Student: The target is N(4)-acetylcytidine amidohydrolase from Gammaproteobacteria: MTFFARFEDDILAGKKTITIRDEAESHYVPGSIVTVSTLEQGRVFCQLKILSVTPVHLSQLNEFHAEQENMSLPQLKSVIQEIYPGLEQLFVIDYQIYSSNV

The starting nanobody, numbered sequentially along its chain, is: DVQLVESGGGLVNPGGSLRLSCAASGRTFSYYIVGWFRQAPGKEREFVVAISDDGKTTDAVSLEGRFTISRDNAKNTVYLQINSLRPEDTAVYYCASWYPILGHDRDRLKKLAYWGQGTLVTVSS

This is the structural model for those sequences.
Amino acid sequence: MTFFARFEDDILAGKKTITIRDEAESHYVPGSIVTVSTLEQGRVFCQLKILSVTPVHLSQLNEFHAEQENMSLPQLKSVIQEIYPGLEQLFVIDYQIYSSNV
Amino acid sequence: DVQLVESGGGLVNPGGSLRLSCAASGRTFSYYIVGWFRQAPGKEREFVVAISDDGKTTDAVSLEGRFTISRDNAKNTVYLQINSLRPEDTAVYYCASWYPILGHDRDRLKKLAYWGQGTLVTVSS
Repeated sequence: MTFFARFEDDILAGKKTITIRDEAESHYVPGSIVTVSTLEQGRVFCQLKILSVTPVHLSQLNEFHAEQENMSLPQLKSVIQEIYPGLEQLFVIDYQIYSSNV
Repeated sequence: DVQLVESGGGLVNPGGSLRLSCAASGRTFSYYIVGWFRQAPGKEREFVVAISDDGKTTDAVSLEGRFTISRDNAKNTVYLQINSLRPEDTAVYYCASWYPILGHDRDRLKKLAYWGQGTLVTVSS
């Protein structure tokens, strides 16, 4: 599982506990342990335990989802539509730190 | 729509330094991750360094810290300082910007990013 490096500190601090993905990244299994790396560098920085993978429609995104992406809710919805025009089916992956030693 | 213009490329001797600039128009850079990629002749475009909207930097491990990125949000500009240049650093250098969501793998990132036209850096051999 990869994250932009800007999220590393928030993930390790337990402040970022979800990630929003599309169907191509919805295959994670609740209870599994995943190795996490930065997208930019490919550097492994922790392991996460997957807690849930929840289908969420774009219209169901709320202020918590936006906070977790460091955006306003209108901005989050707008950005998703700019990246993937017409995409409405999203997946919220909830996780917790399993190991911060890699 | 974001438009990116790179500048500062040129011919340089081995061991020399260059500073590249990437100026953006159309949107405020402060909400984007900005990165530099390069493409040497006959090679695929490869990641060099990125700076996030909060100023955190990430460089490619193989470059041994020779490449330093910085941003000036007031000027909507990102800079790449390249030190200790080697002949293998000869490439077209591209600035790119992207939102920090949904595009989490490098192949999808390349498809989702706004790209400049590139600036050529030539290190004499």

Tutor: Every structure and every change in binding here is a computational prediction, not a measurement.

Student: The first step changes the binder's threonine 58 to arginine. In CDR2, the threonine rests against target Ala5 and Gln41. What happens?

Tutor: The variant scores below the starting design, which remains the incumbent, the best so far. No reliable pose emerges, so any explanation is tentative, but arginine may be too long for this spot.

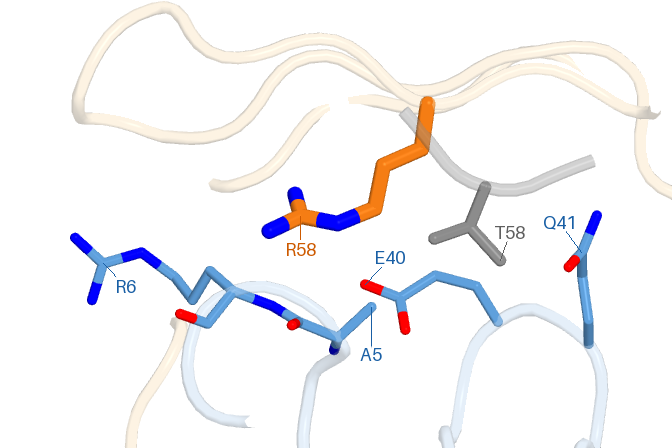
Threonine 58 to arginine near target Ala5, Arg6, Glu40 and Gln41, with the old side chain gray, the new one orange and target residues blue. In every panel, a dashed line is a polar contact in that particular model; a bond that most other predictions lack is treated as absent in the text.

Student: What about leucine 102 to alanine? This CDR3 leucine lies against target Ile20, Arg21, Ile80 and Tyr84.

Tutor: The predicted effect is about neutral, and the leucine stays. Alanine sits elsewhere, by target Phe3, Phe7 and Lys16, with a backbone hydrogen bond to Glu69. Binder Arg108 and Leu112 lose target Tyr84, while binder Asp53 settles against target Arg6. A shifted fit may make up for the lost packing.

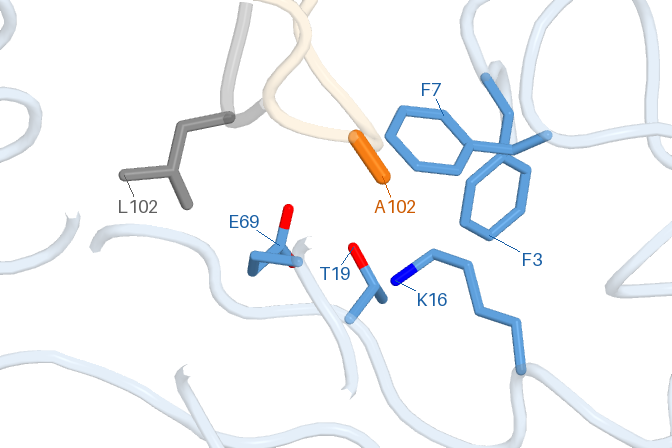
Leucine 102 to alanine, with the old binder overlaid on the new pose, near target Phe3, Phe7, Lys16 and Glu69.

Student: And alanine 50 to arginine, in CDR2? The alanine only grazes target Glu40.

Tutor: That is expected to be a much weaker binder, and its placement is uncertain. Arginine could in principle pair with the glutamate, but there is probably too little room for it.

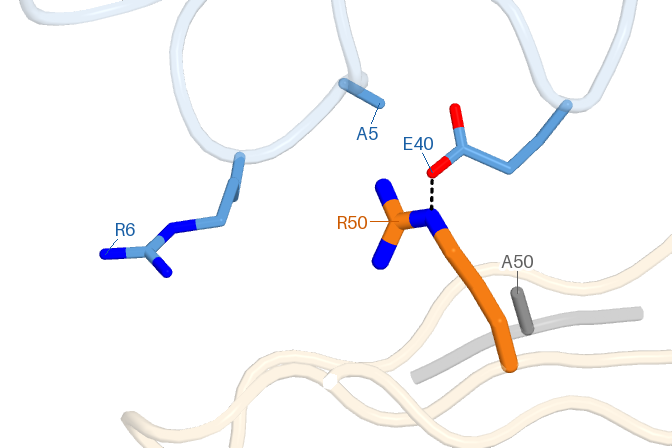
Alanine 50 to arginine beside target Ala5, Arg6 and Glu40.

Student: In CDR3, Arg108 forms salt bridges with target Asp22 and Glu25 and a hydrogen bond with Tyr84. How does arginine 108 to threonine fare?

Tutor: It scores about level with the incumbent and is not kept. Threonine makes no lasting target contact, and binder Arg106 loses its hydrogen bond to the backbone of target Leu39. Salt bridges may add little overall when their charges are equally well satisfied by water.

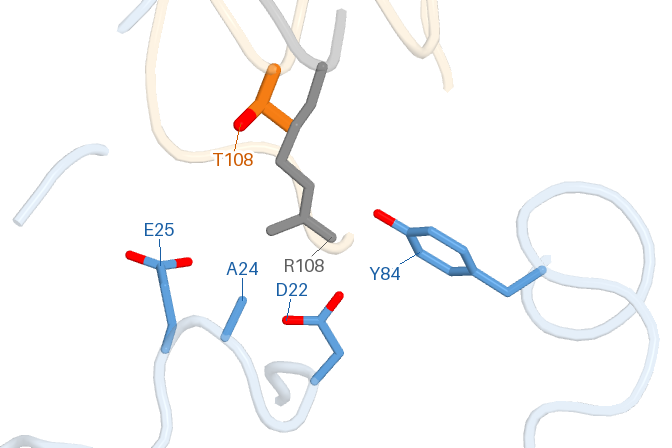
Arginine 108 to threonine near target Asp22, Glu25 and Tyr84.

Student: Next is serine 52 to lysine. This CDR2 serine sits against target Arg6.

Tutor: The predicted effect is strongly negative, with no dependable pose. A long, positive side chain beside the target's arginine plausibly brings both crowding and repulsion.

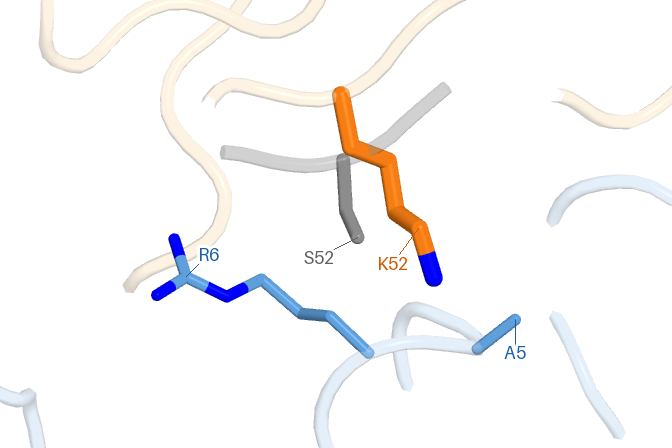
Serine 52 to lysine next to target Ala5 and Arg6.

Student: Nearby, binder Asp54 just brushes the same Arg6. What does aspartate 54 to glutamate do?

Tutor: It scores below the incumbent, and the model cannot place it with confidence. The charge is unchanged, so the extra length is the likelier problem.

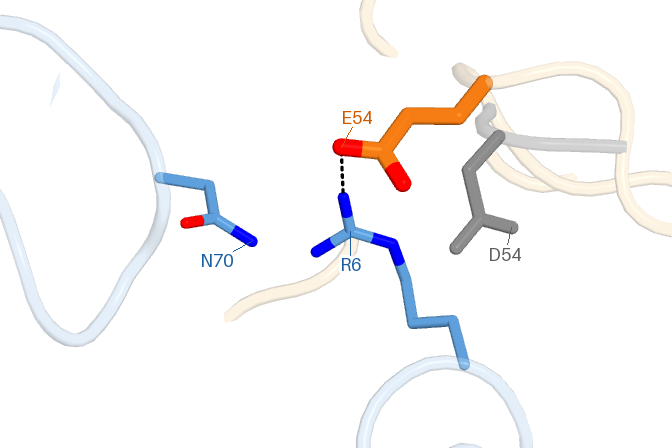
Aspartate 54 to glutamate near target Arg6 and Asn70.

Student: What about threonine 58 to valine, at the binder position touching target Ala5 and Gln41?

Tutor: This is expected to be a stronger binder, and it becomes the incumbent. Valine keeps those contacts and also packs against target Glu40. It has threonine's shape with a methyl in place of the hydroxyl, so, given the arginine result, the site seems to suit something compact and nonpolar.

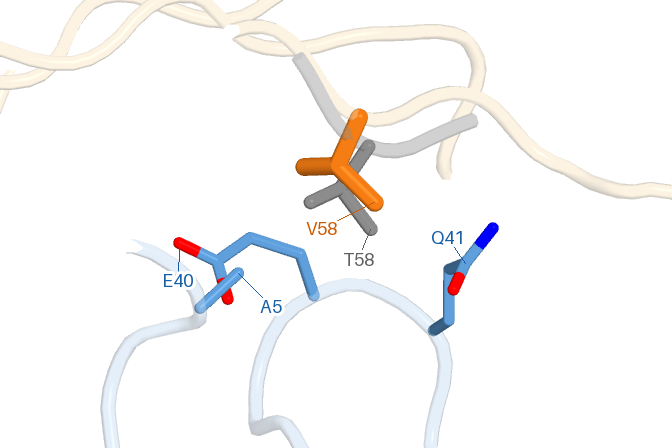
Threonine 58 to valine against target Ala5, Glu40 and Gln41.

Student: With Val58 carried forward, the next edit is tyrosine 99 to glutamine. The CDR3 tyrosine lies along a target helix, touching Val79, Glu82 and Ile83 and hydrogen bonding to Glu82.

Tutor: The predicted effect is negative. Glutamine keeps the same partners, hydrogen bond included, but probably covers the helix's nonpolar face less well than a ring. Elsewhere, binder Asp54 loses the salt bridge it makes with target Arg6 in the incumbent, and binder Leu102 leaves target Arg21.

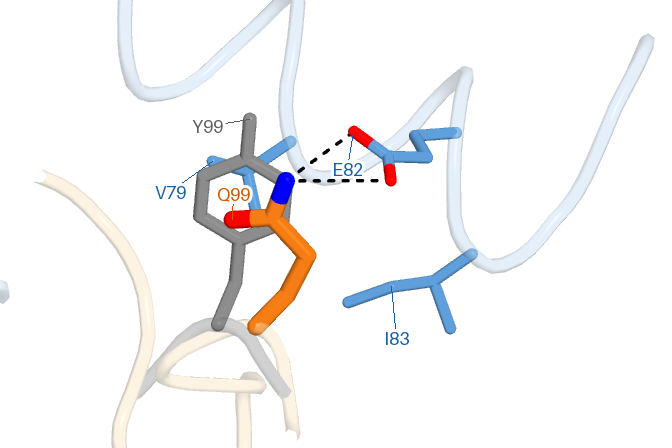
Tyrosine 99 to glutamine against target Val79, Glu82 and Ile83.

Student: How does serine 52 to lysine fare with Val58 present? The binder's serine still touches target Arg6.

Tutor: It scores far below the incumbent, again without a trustworthy pose. Valine evidently does nothing to relieve the suspected crowding.

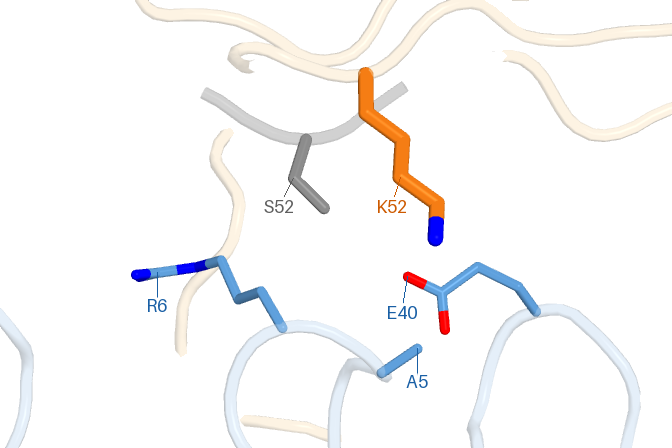
Serine 52 to lysine near target Ala5, Arg6 and Glu40.

Student: Then isoleucine 101 to lysine, in CDR3? The isoleucine nestles among target Glu69, Met71, Val79, Ile80 and Ile83.

Tutor: A weaker binder is expected. Of those partners, lysine keeps only Glu69. Binder Lys56, Val58 and Leu102 also lose contacts, though binder Arg27 and Asp105 gain some. This largely hydrophobic patch probably cannot accommodate a charge, even with a glutamate at its edge.

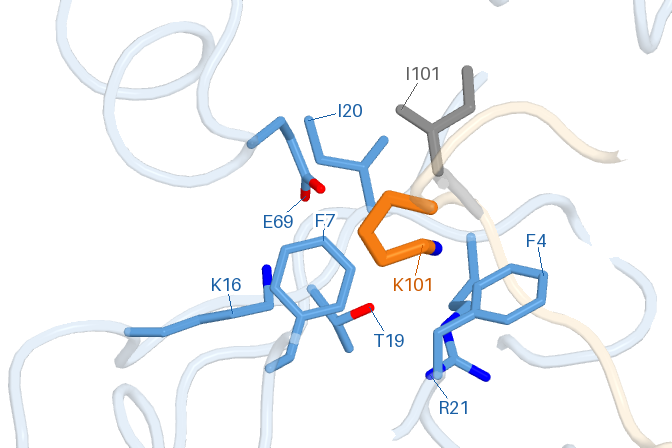
Isoleucine 101 to lysine, with target Phe4, Phe7, Ile20, Arg21 and Glu69 among the residues drawn.

Student: Binder Asp53, in CDR2, forms a salt bridge with target Arg6. What comes of aspartate 53 to glutamate?

Tutor: The two score about the same, so aspartate stays. Glutamate preserves the bridge and adds packing against Arg6. Either acid seems able to reach the arginine from here.

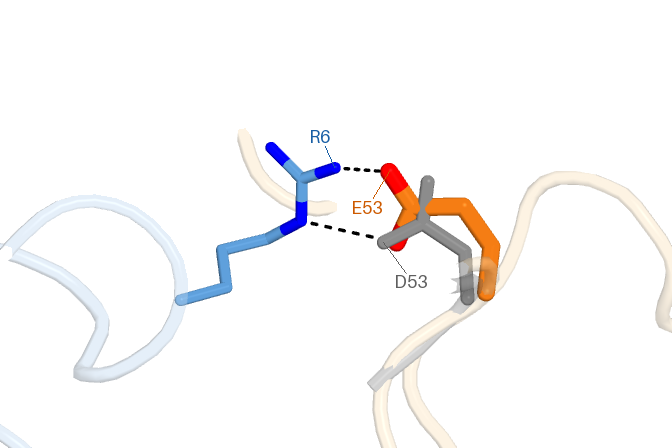
Aspartate 53 to glutamate beside target Arg6.

Student: And isoleucine 33 to tryptophan? This CDR1 isoleucine leans on target Phe4.

Tutor: The predicted effect is large and negative, and no convincing pose is found. Aromatic rings often pair well, but tryptophan is probably too bulky for the space isoleucine fills.

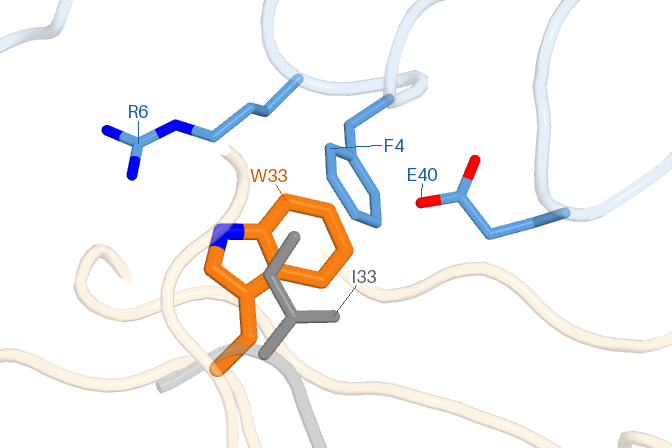
Isoleucine 33 to tryptophan near target Phe4, Arg6 and Glu40.

Student: At the end of CDR3, Tyr114 hydrogen bonds to target Glu82. What about tyrosine 114 to isoleucine?

Tutor: It scores below the incumbent. Isoleucine has no steady hold on the target, and the salt bridge from binder Asp54 to target Arg6 disappears too. The tyrosine's reach and hydroxyl likely both help it engage the glutamate.

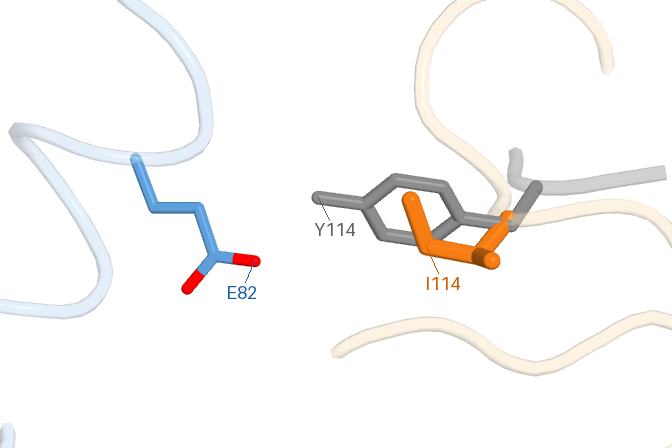
Tyrosine 114 to isoleucine near target Glu82.

Student: Now aspartate 54 to asparagine. In the incumbent, this binder aspartate makes a salt bridge with target Arg6.

Tutor: The predicted effect is positive, so Asn54 joins Val58 in the new incumbent. Asparagine packs against Arg6 without the bridge, and binder Lys56 gains packing on target Ala5. With binder Asp53 already pairing with the arginine, another negative charge may be unnecessary. Asparagine also keeps the short length that glutamate exceeded.

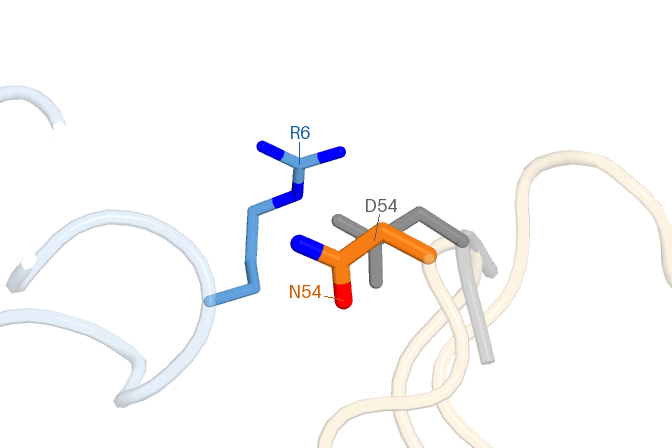
Aspartate 54 to asparagine beside target Arg6.

Student: What does tryptophan 98 to glutamate do? The CDR3 tryptophan rests on target Phe4.

Tutor: It is expected to be a far weaker binder. Glutamate touches target Ile83 instead, and contacts reshuffle: binder Tyr99, Ile101 and Leu102 find new partners, but Tyr99 loses its hydrogen bond to target Glu82, and binder Tyr31 and Asn54 lose their packing. Replacing a large ring with a charge probably disrupts the nonpolar cover around Phe4.

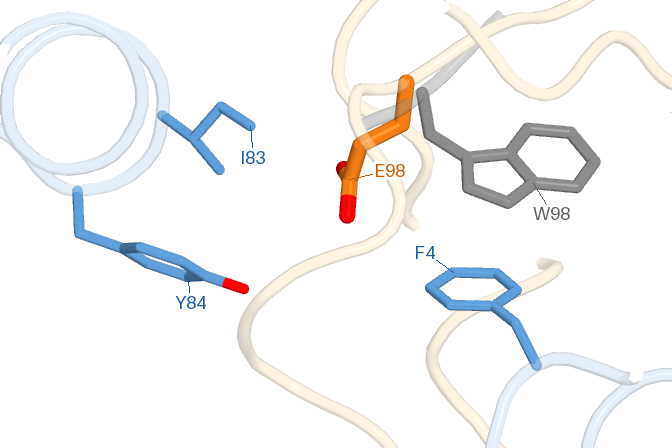
Tryptophan 98 to glutamate near target Phe4, Ile83 and Tyr84.

Student: Binder Leu112, in CDR3, touches target Ile83 and Tyr84. How does leucine 112 to tyrosine compare?

Tutor: It scores below the incumbent. Tyrosine keeps both partners, binder Ile101 and Leu102 gain packing on target Ile80 and Ile20 respectively, and binder Tyr31 leaves target Gln75. These contacts don't clearly explain the drop.

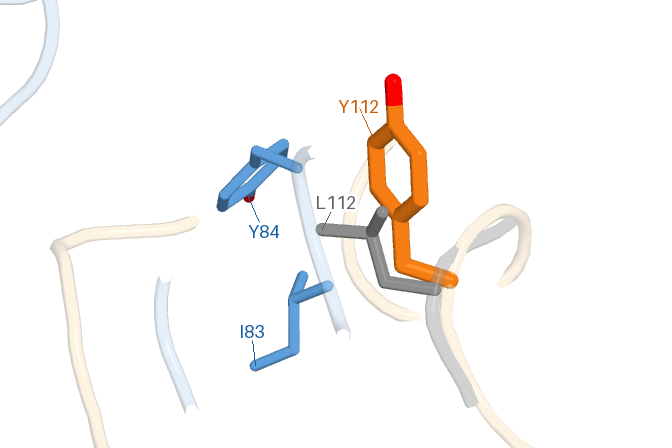
Leucine 112 to tyrosine against target Ile83 and Tyr84.

Student: What about serine 52 to threonine, where the binder meets target Arg6?

Tutor: The predicted effect is strongly negative. Threonine still touches Arg6, but binder Asn54 no longer does, and binder Pro100 and Ile101 lose target Phe7 and Glu69, despite some new CDR3 contacts. Since both lysine and a mere added methyl are costly, tight space is the likeliest shared cause.

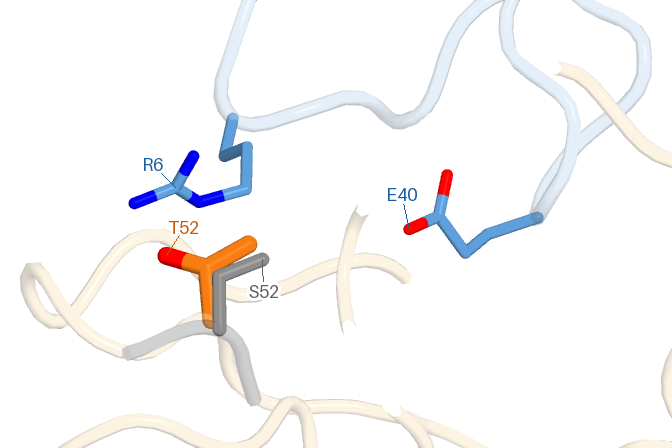
Serine 52 to threonine near target Arg6 and Glu40.

Student: In CDR3, Arg106 hydrogen bonds to the backbone of target Leu39 and Glu40. What happens with arginine 106 to methionine?

Tutor: It scores far above the incumbent and replaces it. Methionine gives up those bonds and packs against Leu39. Binder Leu102 gains target Asp22 and Ile83, and binder His104 adds a backbone hydrogen bond to target Glu25, while binder Pro100 and Leu109 lose target Arg6 and Phe4. A flexible nonpolar chain probably suits the leucine better than a charge does, and may let the loop reseat.

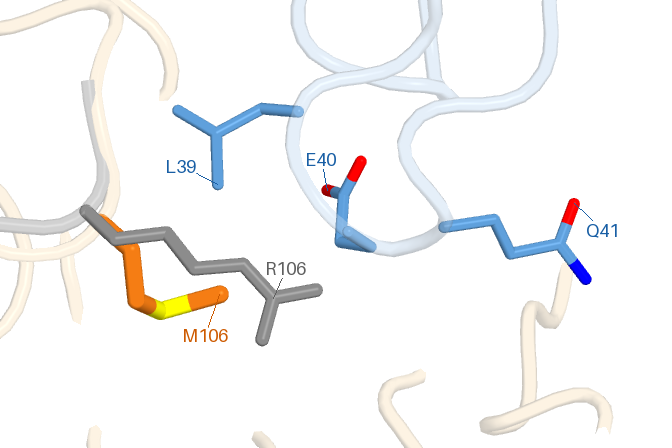
Arginine 106 to methionine near target Leu39, Glu40 and Gln41.

Student: Which design is best overall?

Tutor: The one carrying threonine 58 to valine, aspartate 54 to asparagine and arginine 106 to methionine. It has a confidently modelled interface and is expected to be a much stronger binder than the start: DVQLVESGGGLVNPGGSLRLSCAASGRTFSYYIVGWFRQAPGKEREFVVAISDNGKTVDAVSLEGRFTISRDNAKNTVYLQINSLRPEDTAVYYCASWYPILGHDMDRLKKLAYWGQGTLVTVSS

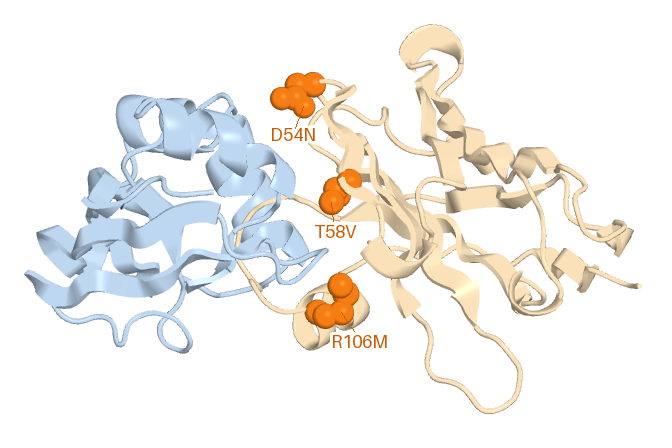
The final complex, with the target pale blue, the binder pale orange and the side chains that differ from the start as orange spheres.

Student: So what does this target want from a binder?

Tutor: The predictions favor nonpolar cover for its hydrophobic surfaces: binder Ile33 and Trp98 on target Phe4, and binder Tyr99, Ile101 and Leu112 around the target's Val79 to Tyr84 stretch. They also favor binder Met106 against target Leu39, compact binder Val58 by target Ala5, Glu40 and Gln41, and binder Tyr114 reaching target Glu82.

Around target Arg6, they favor a small serine at binder position 52 and a short, neutral asparagine at 54, with either acid accepted at 53. Binder positions 102 and 108 tolerate the smaller residues tried, despite their contacts. The predictions argue against extra bulk at binder positions 33, 50, 52, 54, 58 and 112, against charges at 98 and 101, and against giving up the tyrosines at 99 and 114.